# Tuning an antibody Fv against a HigB family toxin

The starting design was an antibody Fv, a pair of heavy-chain and light-chain variable domains, directed at a Persicobacter HigB family toxin from a type II toxin-antitoxin system. All structures and binding changes described here came from computation, and none was measured at the bench.

Target: MRRVHIISRPVLKAFVVKYPDSKSALDSWWQISSHSYWQSWSELKSVFPQADKVGDKVIFNIGRAYRLICRLKFGTNRTTLFVLWLGHHNAYDKLDIKKL

Starting design: VH: QVQLTESGPGLVAPSQSLSITCTVSGFSLTDYDVHWVRQPPGKGLEWLVVILSDDGKYYNSALKSRLSISKDNSKSQVFLKMNSLQTDDTAMYYCARIARRPYWGQGTTLTVSS VL: DIELTQSPATLSVTPGDSVSLSCRASQSVNFYLHWYQQKSHESPRLLIKYTDILQSGIPSRFSGSGSGTDFTLSINSVETEDFGMYFCQQDNAYPWTFGGGTKLEIK

Folding the sequences together gives this model.
């Protein structure tokens, strides 16, 4: 099983430039996730018990202030996280996640 | 639209087993995790167990040896079983979807009495 | 397991008083601390998520603060509908745990 693949790191770095106070939390999330070998939702939840799942989308907390939404795909050889949305929790509360 | 409804036996003798069903509507059990929480009369909330959308499970450490949980995705039902009931298992039992927006059932009362 | 200790066990107040309810964790829960209200014969109602995020429909007289191991729920000018039980809950780690509760009652 290969490490979790995150598409894409440049999108995350652009967010940190726009919101510098997200850097510590986003870096921590990246380090944990990109060095993981999740094969199931259960394995992801063992690391992030607070993560929410809505259909094929997963919502992570990036510090208290920010939310990261990814499409989650458990492949036969590798899990992939496709970054769909990253923003402040107030904007997150208004999203229709199913339409992302 | 999202609804969870508990149903159980109401009254059970000590040493017997409990079986409680949570029937859900408005969402799929393949998409969301479901939790069980109980509350003895006049006391606080106690988290019991979660069954995850992929059938993974995490248990209350003190009760793990007596608890089991399963589900039938096609029937939209989650099943809680607890063995070796004692009088202090008397409580209101809730199932809940504790995700982005929490939804709780109304609860079902279990009384363990001879 | 992460133990949550709430104090006081009972808090007797007159409507209009401002109050603070304490929740202490046996180890850090970061900001993963939530507050519920429960009135007699009702299911729990989420008031505050992630330490200080007030939920939709909850009056602004409720607020949360804290971090790590020490957390506070504050009610500015208690109203009669606020009497009932208050529970803290953590989801930093499995098993999830609740505090023992604080009863807010009329003096």
């Amino acid at each position: 099983m290969r490490r979790v693949h995150i598409i894409s790191r440049p999108v995350l770095k652009a967010f940190v430039v726009k919101y510098p106070d997200s850097k510590s939390a986003l870096d921590s999330w990246w380090q944990i996730s990109s060095h993981s070998y999740w094969q199931s939702w259960s394995e992801l939840k063992s690391v992030f018990p607070q993560a929410d799942k809505v259909g094929d989308k997963v919502i992570f907390n990036i510090g208290r202030a920010y939310r990261l939404i990814c499409r989650l795909k458990f492949g036969t050889n590798r899990t992939t996280l496709f970054v769909l949305w990253l923003g402040h929790h107030n904007a997150y509360d208004k999203l229709d996640i199913k339409k992302l | 639209q999202v609804q969870l409804t508990e149903s159980g036996p109401g009254l059970v003798a000590p040493s017997q087993s409990l079986s409680i069903t949570c029937t859900v509507s408005g969402f799929s059990l393949t998409d969301y995790d479901v939790h069980w929480v109980r509350q003895p009369p006049g006391k606080g909330l106690e988290w019991l167990v979660v069954i995850l959308s992929d059938d993974g499970k995490y248990y209350n450490s003190a009760l793990k040896s007596r608890l089991s949980i399963s589900k039938d995705n096609s029937k939209s039902q989650v099943f809680l079983k607890m063995n070796s009931l004692q009088t202090d298992d008397t409580a209101m039992y809730y199932c809940a979807r504790i995700a982005r927006r929490p939804y709780w059932g109304q609860g079902t009362t279990l009384t363990v009495s001879s | 397991d992460i133990e949550l200790t709430q104090s006081p066990a009972t808090l007797s107040v007159t409507p209009g008083d401002s109050v603070s309810l304490s929740c202490r964790a046996s180890q850090s829960v970061n900001f993963y601390l939530h507050w519920y209200q429960q009135k007699s014969h009702e299911s729990p109602r989420l008031l505050i998520k992630y330490t200080d995020i007030l939920q939709s429909g909850i009056p602004s007289r409720f607020s949360g603060s804290g971090s790590g191991t020490d957390f506070t729920l504050s009610i500015n000018s208690v109203e009669t509908e606020d009497f009932g039980m208050y529970f803290c809950q953590q989801d930093n780690a499995y098993p999830w745990t609740f505090g023992g509760g604080t009863k807010l009652e009329i003096k």

Residues are numbered sequentially along each chain, without an antibody numbering scheme. The heavy chain sat against the target helix carrying Trp41, Ser42, Lys45 and Ser46, using Asp33 from CDR-H1 and Leu52, Asp54 and Tyr58 from CDR-H2. From CDR-H3, Arg100 reached target Asp52 and the stretch from Tyr92 to Ile97. The light chain covered the neighboring surface, with CDR-L1 and CDR-L2 around target Asn61, Arg64 and Arg67, and CDR-L3 beside Lys45, Pro49 and Gln50.

Each mutant was built on, and compared with, the best design up to that point, called the template.

## Mutant 1

Our calculations indicated that heavy-chain p.Ser53Met/light-chain p.Tyr32Ser disfavored complex formation. Heavy-chain Ser53 had only grazed target Trp41 and Lys53, and the longer methionine packed against both. Light-chain Tyr32, however, had rested on target Gln50 and Asn61, whereas serine just brushed Gln50. Light-chain Phe31 also lost Asn61, and light-chain Asp91 lost its backbone hydrogen bond to Gln50. Removing the ring probably cost more than the methionine returned, though neither mutation was tried alone.

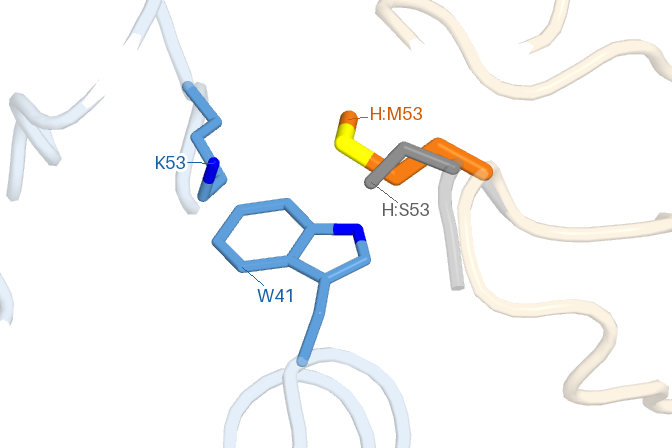
Heavy-chain p.Ser53Met beside target Trp41 and Lys53, with the old side chain in gray, the new one in orange and target residues in blue. Here and below, any dashes link polar atoms that lie close in one sampled model; the discussion ignores those that don't recur across predictions.

## Mutant 2

For the heavy-chain p.Asp33Lys/light-chain p.Phe31Tyr variant, the predicted strength of binding shrank sharply. The Fv could no longer be placed reliably, leaving only the old contacts to reason from. Heavy-chain Asp33 had hydrogen-bonded to target Trp41, and light-chain Phe31 had lain against target Asn61, Gly63 and Arg64. Lysine cannot accept a hydrogen bond from an indole as aspartate can, which made it the likelier culprit, but the added tyrosine hydroxyl could not be cleared.

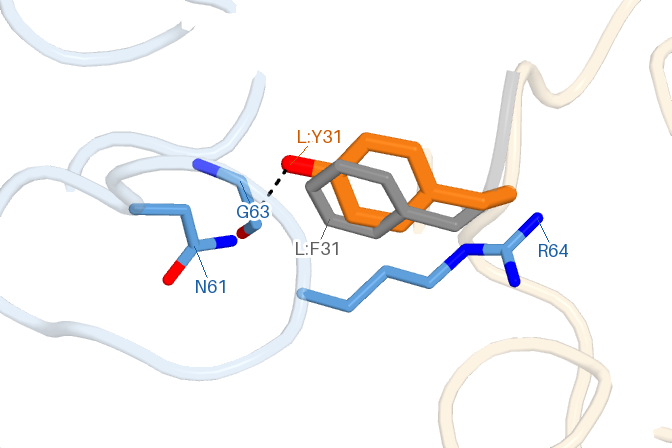
Light-chain p.Phe31Tyr with target Asn61, Gly63 and Arg64.

## Mutant 3

By the model's reckoning, heavy-chain p.Leu52Gln/light-chain p.Asp52Leu was a far weaker binder than the template, with no dependable docking arrangement. Heavy-chain Leu52 had nestled against target Trp41, Ser42 and Lys45, while light-chain Asp52 had formed a salt bridge with target Arg64. The pair put an amide into a largely nonpolar contact and a hydrocarbon beside a charge, so both were plausible mismatches.

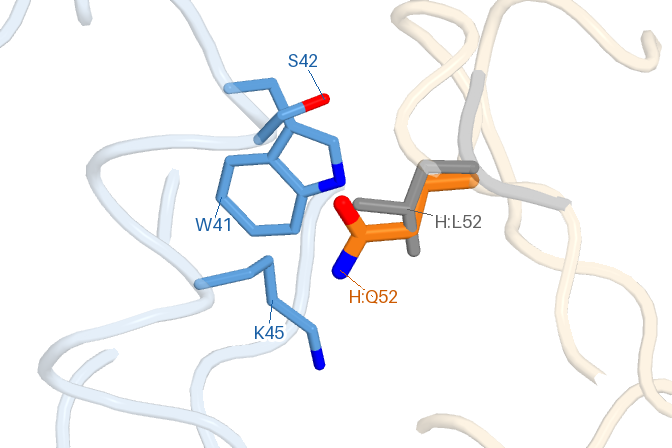
Heavy-chain p.Leu52Gln, overlaid on the template's pose, with target Trp41, Ser42 and Lys45.

## Mutant 4

The variant carrying heavy-chain p.Leu52Gln alone was expected to bind less tightly than the template. Glutamine touched target Ser42 and hydrogen-bonded to it, but gave up the leucine's packing on Trp41 and Lys45. Covering the indole and the aliphatic part of the lysine was apparently worth more than a new polar contact. The milder loss here suggested that light-chain p.Asp52Leu had added to the damage in mutant 3.

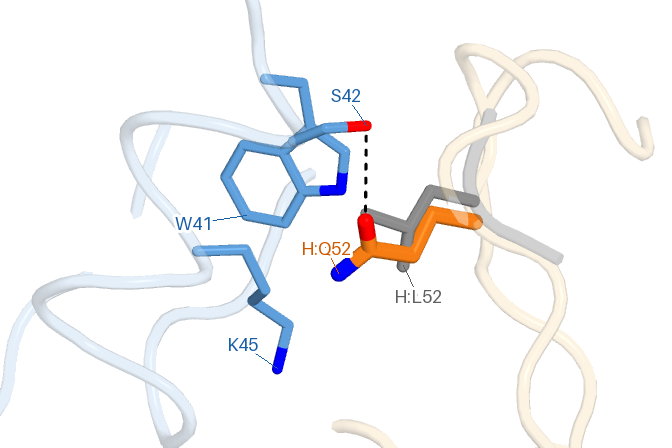
Heavy-chain p.Leu52Gln with target Trp41, Ser42 and Lys45.

## Mutant 5

The calculations suggested that heavy-chain p.Tyr58Ile/light-chain p.Tyr94Arg was roughly neutral toward complex formation. Heavy-chain Tyr58 had hydrogen-bonded to the backbone of target Ser42 and leaned on Ser46, while isoleucine made no lasting contact. Arginine at light-chain 94 kept the tyrosine's contact with target Lys45 but not with Pro49. Light-chain packing around target Gln50 and Asn61 also thinned. The contacts did not explain why these losses cost so little, and the starting design remained the template.

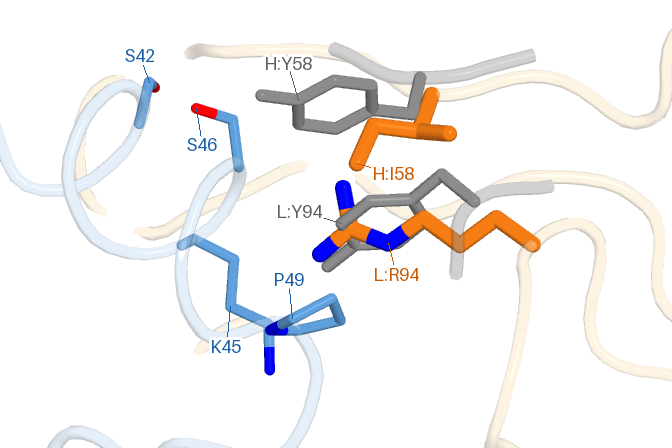
Light-chain p.Tyr94Arg and heavy-chain p.Tyr58Ile with target Ser42, Lys45, Ser46 and Pro49.

## Mutant 6

With heavy-chain p.Arg100Gln/light-chain p.Asn30Arg, the computed strength of binding grew. Heavy-chain Gln100 retained the backbone hydrogen bond to target Asp52 and the packing on Tyr92, but lost Ile97 and the arginine's hydrogen bonds to the main chain of Tyr92, Asp93 and Leu95. Light-chain Asn30 had made no consistent contact, and its replacement only skimmed target Gln50.

Elsewhere, heavy-chain Tyr58 gained a hydrogen bond to the backbone of target Ser46 and light-chain Tyr94 gained one to Lys45, while light-chain Phe31 slipped off Asn61. The mutated residues' own contacts did not account for the gain, which may have reflected a small resettling of the Fv. Both mutations entered the template.

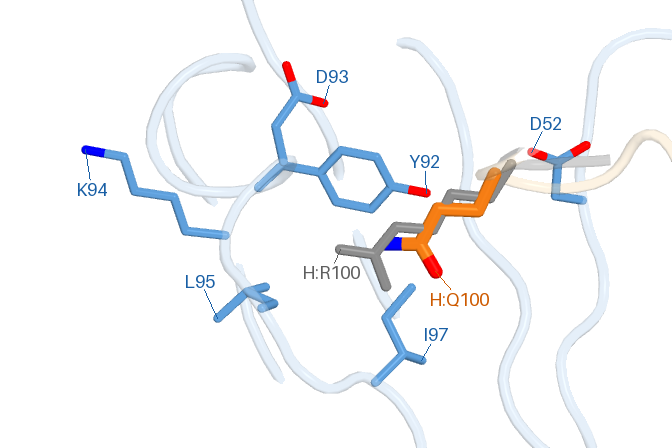
Heavy-chain p.Arg100Gln with target Asp52, Tyr92, Asp93, Lys94, Leu95 and Ile97.

## Mutant 7

In the model's estimation, heavy-chain p.Tyr32Asp/light-chain p.Asp91Glu bound much more weakly than the template, and its position on the toxin was uncertain. Heavy-chain Tyr32 had packed against target Val54, and light-chain Asp91 had touched target Gln50 and hydrogen-bonded to it through its own backbone. Aspartate would be a poor partner for a valine, and the longer glutamate may have crowded Gln50, but their effects could not be separated.

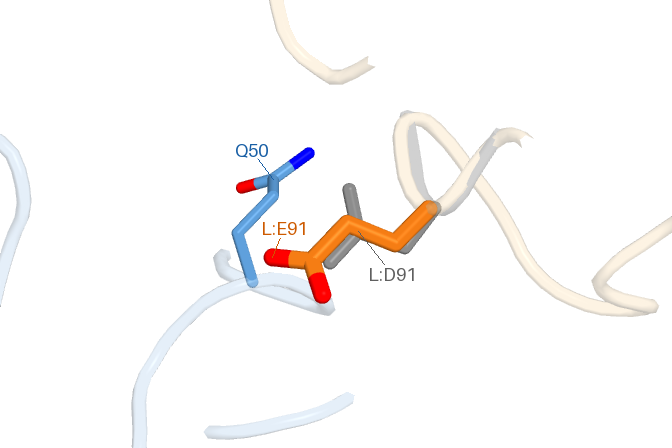
Light-chain p.Asp91Glu, overlaid on the template's pose, beside target Gln50.

## Mutant 8

The heavy-chain p.Asp54Trp/light-chain p.Arg30His variant was predicted to bind far less tightly than the template, and no convincing complex emerged. Heavy-chain Asp54 had hydrogen-bonded to the backbone of target Trp41 and Ser42 and to the Ser42 side chain. A small carboxylate suits the exposed amides near the start of a helix, a role that bulky tryptophan cannot fill. Since light-chain Arg30 had scarcely reached target Gln50, the heavy-chain mutation seemed the more probable cause.

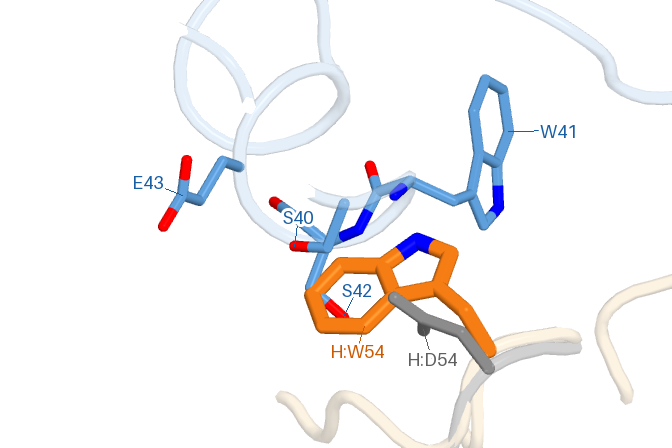
Heavy-chain p.Asp54Trp, overlaid on the template's pose, with target Ser40, Trp41, Ser42 and Glu43.

## Mutant 9

According to our calculations, heavy-chain p.Asp31Tyr/p.Leu52Asp strongly disfavored complex formation, leaving no trustworthy pose. Asp31 had sat against target Gly55, where a large ring might not fit. Aspartate in place of Leu52 brought a charge to the patch formed by target Trp41, Ser42 and Lys45. Together with mutant 4, this suggested that the patch preferred a hydrophobic partner, although the tyrosine's share was unknown.

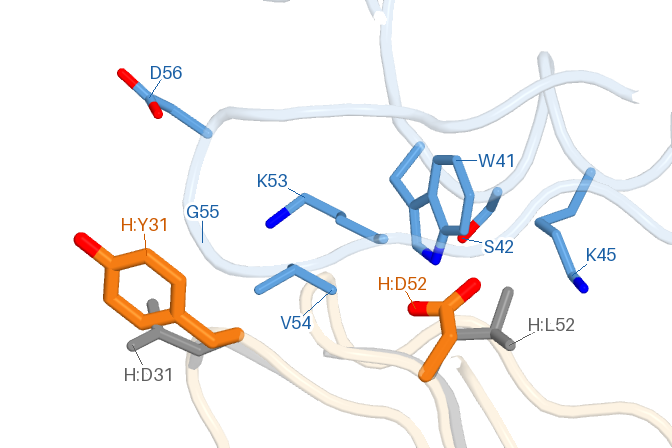
Heavy-chain p.Asp31Tyr/p.Leu52Asp, overlaid on the template's pose, with target Trp41, Ser42, Lys45 and Lys53 through Asp56.

## Mutant 10

For heavy-chain p.Tyr58Phe/light-chain p.Tyr94Trp, the modelled strength of binding rose. Without its hydroxyl, heavy-chain residue 58 lost its hydrogen bonds to the backbone of target Ser42 and Ser46, but the ring now packed on Lys45 as well as Ser46. Light-chain Trp94 kept the tyrosine's contacts with target Lys45 and Pro49, extended to Ser46 and hydrogen-bonded to the Lys45 backbone.

Broader aromatic coverage of this helix seemingly outweighed the lost polar contacts, which included the backbone bond from light-chain Asn92 to target Gln50. Neither mutation could be credited alone, and both were carried forward.

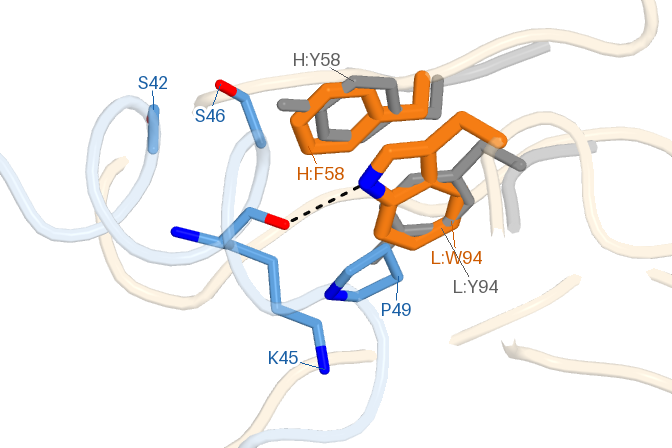
Light-chain p.Tyr94Trp and heavy-chain p.Tyr58Phe with target Ser42, Lys45, Ser46 and Pro49.

## Mutant 11

As the model judged it, light-chain p.Tyr50Thr was about as good a binder as the template. This CDR-L2 tyrosine had hydrogen-bonded to target Asn61 and packed against Asn61 and Arg67. Threonine gave up those contacts and touched Arg64 instead. The ring therefore appeared dispensable despite looking well engaged, but the mutation brought no advantage and was not kept.

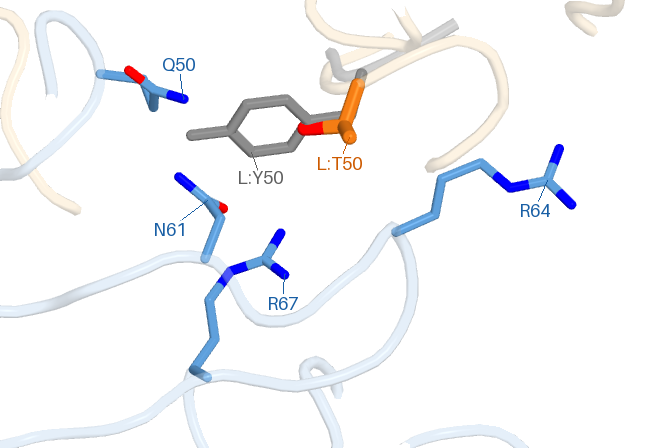
Light-chain p.Tyr50Thr with target Gln50, Asn61, Arg64 and Arg67.

## Mutant 12

The heavy-chain p.Ile98Arg variant was expected to bind more tightly than the template. Ile98, in CDR-H3, had made no persistent contact. Arginine formed a salt bridge with target Asp52 and a hydrogen bond to the backbone of Gln50, its length and positive charge presumably letting it reach acceptors that isoleucine could not use.

Nearby, heavy-chain Gln100 exchanged its backbone bond to target Asp52 for a hydrogen bond to the Leu95 main chain. Light-chain Lys49, a framework residue, gained a salt bridge with target Asp93. This single mutation could be credited with the improvement, and it joined the template.

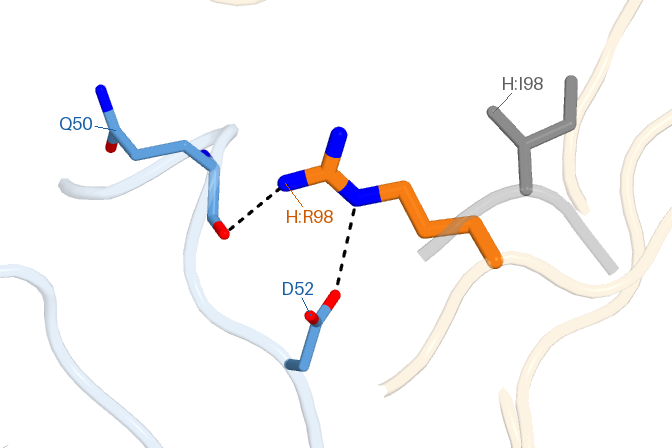
Heavy-chain p.Ile98Arg with target Gln50 and Asp52.

## Mutant 13

Our calculations showed heavy-chain p.Tyr32Arg/p.Phe58Glu to be highly unfavorable for complex formation. Arg32 hydrogen-bonded to the backbone of target Lys53 in place of the tyrosine's packing on Val54. Glu58 hardly reached target Ser46 and lost Lys45. Heavy-chain Asp31 also lost its backbone bond to target Gly55 and its salt bridge with Lys98, and heavy-chain Arg98 let go of Gln50.

Light-chain Asp91 and Asn92 regained backbone bonds to target Gln50, evidently without compensating. As in mutant 7, a charge at heavy-chain 32 accompanied a large predicted loss, perhaps by unsettling CDR-H1, but again a second mutation clouded the reading.

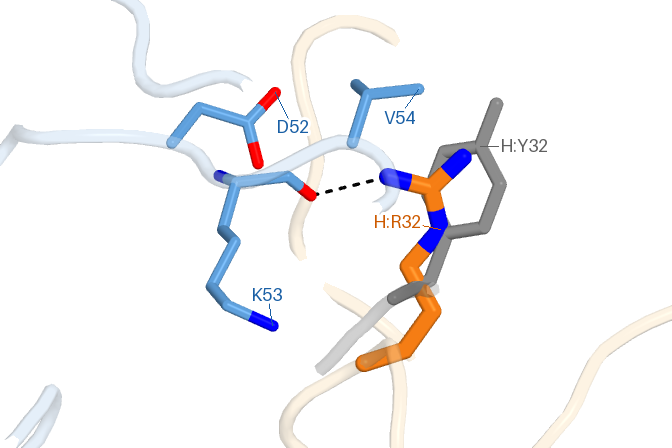
Heavy-chain p.Tyr32Arg with target Asp52, Lys53 and Val54.

## Mutant 14

For heavy-chain p.Asp33Leu/p.Arg98Ser, the predicted strength of binding fell steeply. Asp33 had packed against and hydrogen-bonded to target Trp41, and Arg98 had held target Gln50 and Asp52. Neither replacement kept a stable contact. Leucine offers no hydrogen-bond acceptor, and serine is short and uncharged, so the pair probably removed polar anchors at both sites.

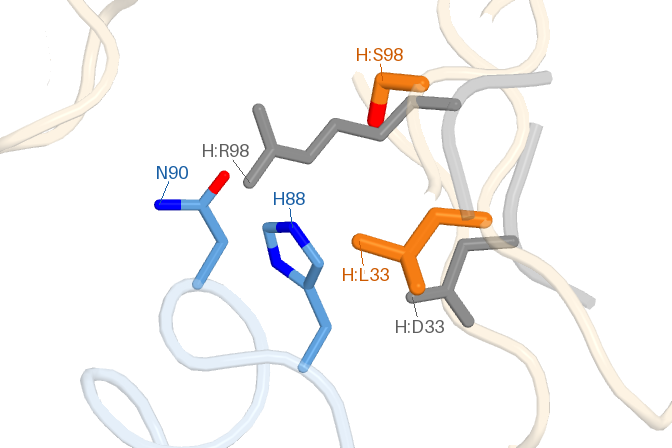
Heavy-chain p.Asp33Leu/p.Arg98Ser, with the template overlaid on the mutant's pose, shown with target His88 and Asn90.

## Mutant 15

By the model's account, light-chain p.Tyr50Gln/p.Asp52Ser was comparable to the template as a binder. Gln50 kept the hydrogen bond to target Asn61, added one to Arg67 and packed on Arg64. Light-chain Ser52 replaced the salt bridge to Arg64 with a hydrogen bond, while heavy-chain Arg98 came close to the like-charged target Lys45. Neutral polar groups seemed adequate for this basic patch, in contrast to the leucine of mutant 3. The template was unchanged.

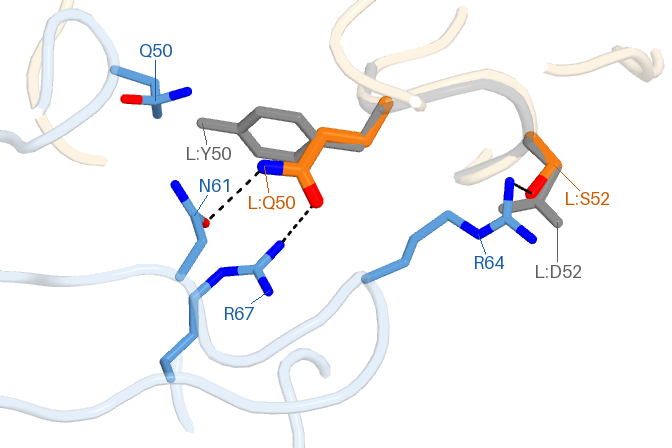
Light-chain p.Tyr50Gln/p.Asp52Ser with target Gln50, Asn61, Arg64 and Arg67.

## Mutant 16

The light-chain p.Thr51Arg variant was predicted to bind about as well as the template. Thr51 had no regular partner, and arginine placed a positive charge near target Arg64, while light-chain Asp91 recovered its backbone bond to target Gln50. Any repulsion may have been softened by solvent or offset by that bond. The mutation was not retained.

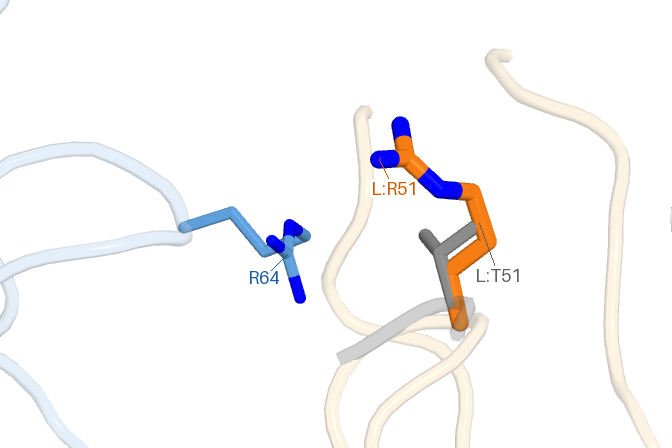
Light-chain p.Thr51Arg beside target Arg64.

## Mutant 17

Our calculations indicated that light-chain p.Tyr50Asn was essentially neutral toward complex formation. Asparagine preserved the hydrogen bond to target Asn61 but not the ring's packing on Asn61 and Arg67. Light-chain Lys49 lost its salt bridge with target Asp93, and light-chain Asp52 its packing on Arg64. With threonine and glutamine also tolerated, position 50 appeared permissive toward polar side chains, and the tyrosine stayed.

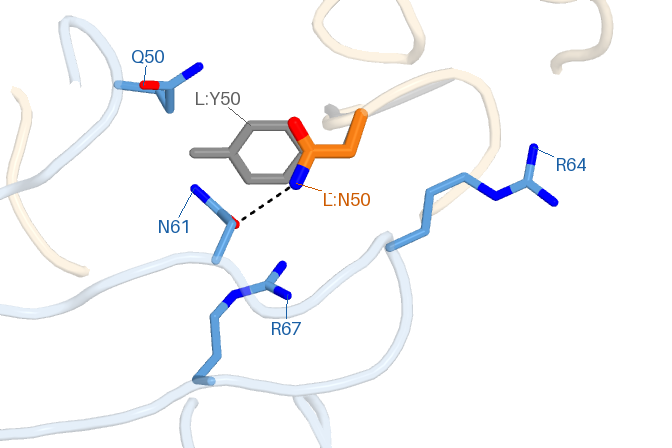
Light-chain p.Tyr50Asn with target Gln50, Asn61, Arg64 and Arg67.

## The resulting design

The best design was mutant 12, which combined heavy-chain p.Tyr58Phe/p.Ile98Arg/p.Arg100Gln with light-chain p.Asn30Arg/p.Tyr94Trp. It was predicted to bind far better than the starting design, through a confidently modelled interface.

Final design: VH: QVQLTESGPGLVAPSQSLSITCTVSGFSLTDYDVHWVRQPPGKGLEWLVVILSDDGKFYNSALKSRLSISKDNSKSQVFLKMNSLQTDDTAMYYCARRAQRPYWGQGTTLTVSS VL: DIELTQSPATLSVTPGDSVSLSCRASQSVRFYLHWYQQKSHESPRLLIKYTDILQSGIPSRFSGSGSGTDFTLSINSVETEDFGMYFCQQDNAWPWTFGGGTKLEIK

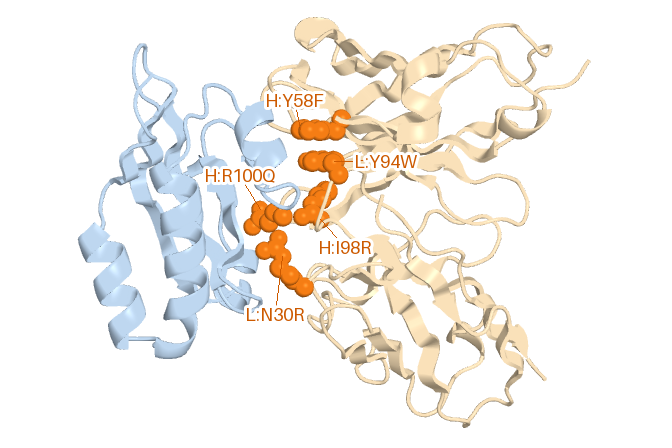
The whole final complex, with the target in pale blue, the binder in pale orange and side chains that differ from the start as orange spheres.

## What this target wants from a binder

Along the target helix from Trp41 to Ser46, the predictions favored small acidic residues at heavy-chain 33 and 54, with hydrophobic leucine at heavy-chain 52. Phenylalanine at heavy-chain 58 and tryptophan at light-chain 94 were favored as a pair, though aromatics there were not essential. At target Gln50 and Asp52, the best-supported choice was a long, basic side chain, arginine, at heavy-chain 98. Glutamine at heavy-chain 100 was preferred in combination with light-chain Arg30.

The predictions also leaned toward keeping heavy-chain Asp31 by target Gly55 and Lys98, heavy-chain Tyr32 on Val54, and light-chain Tyr32 on Gln50 and Asn61, although that evidence came from double mutants. CDR-L2 was more forgiving around target Arg64 and Arg67, provided light-chain 52 stayed polar. The changes to avoid, by these calculations, were polar replacements for heavy-chain Leu52 and, less certainly, charges at heavy-chain 32, loss of the carboxylate at heavy-chain 33, and bulk at heavy-chain 54.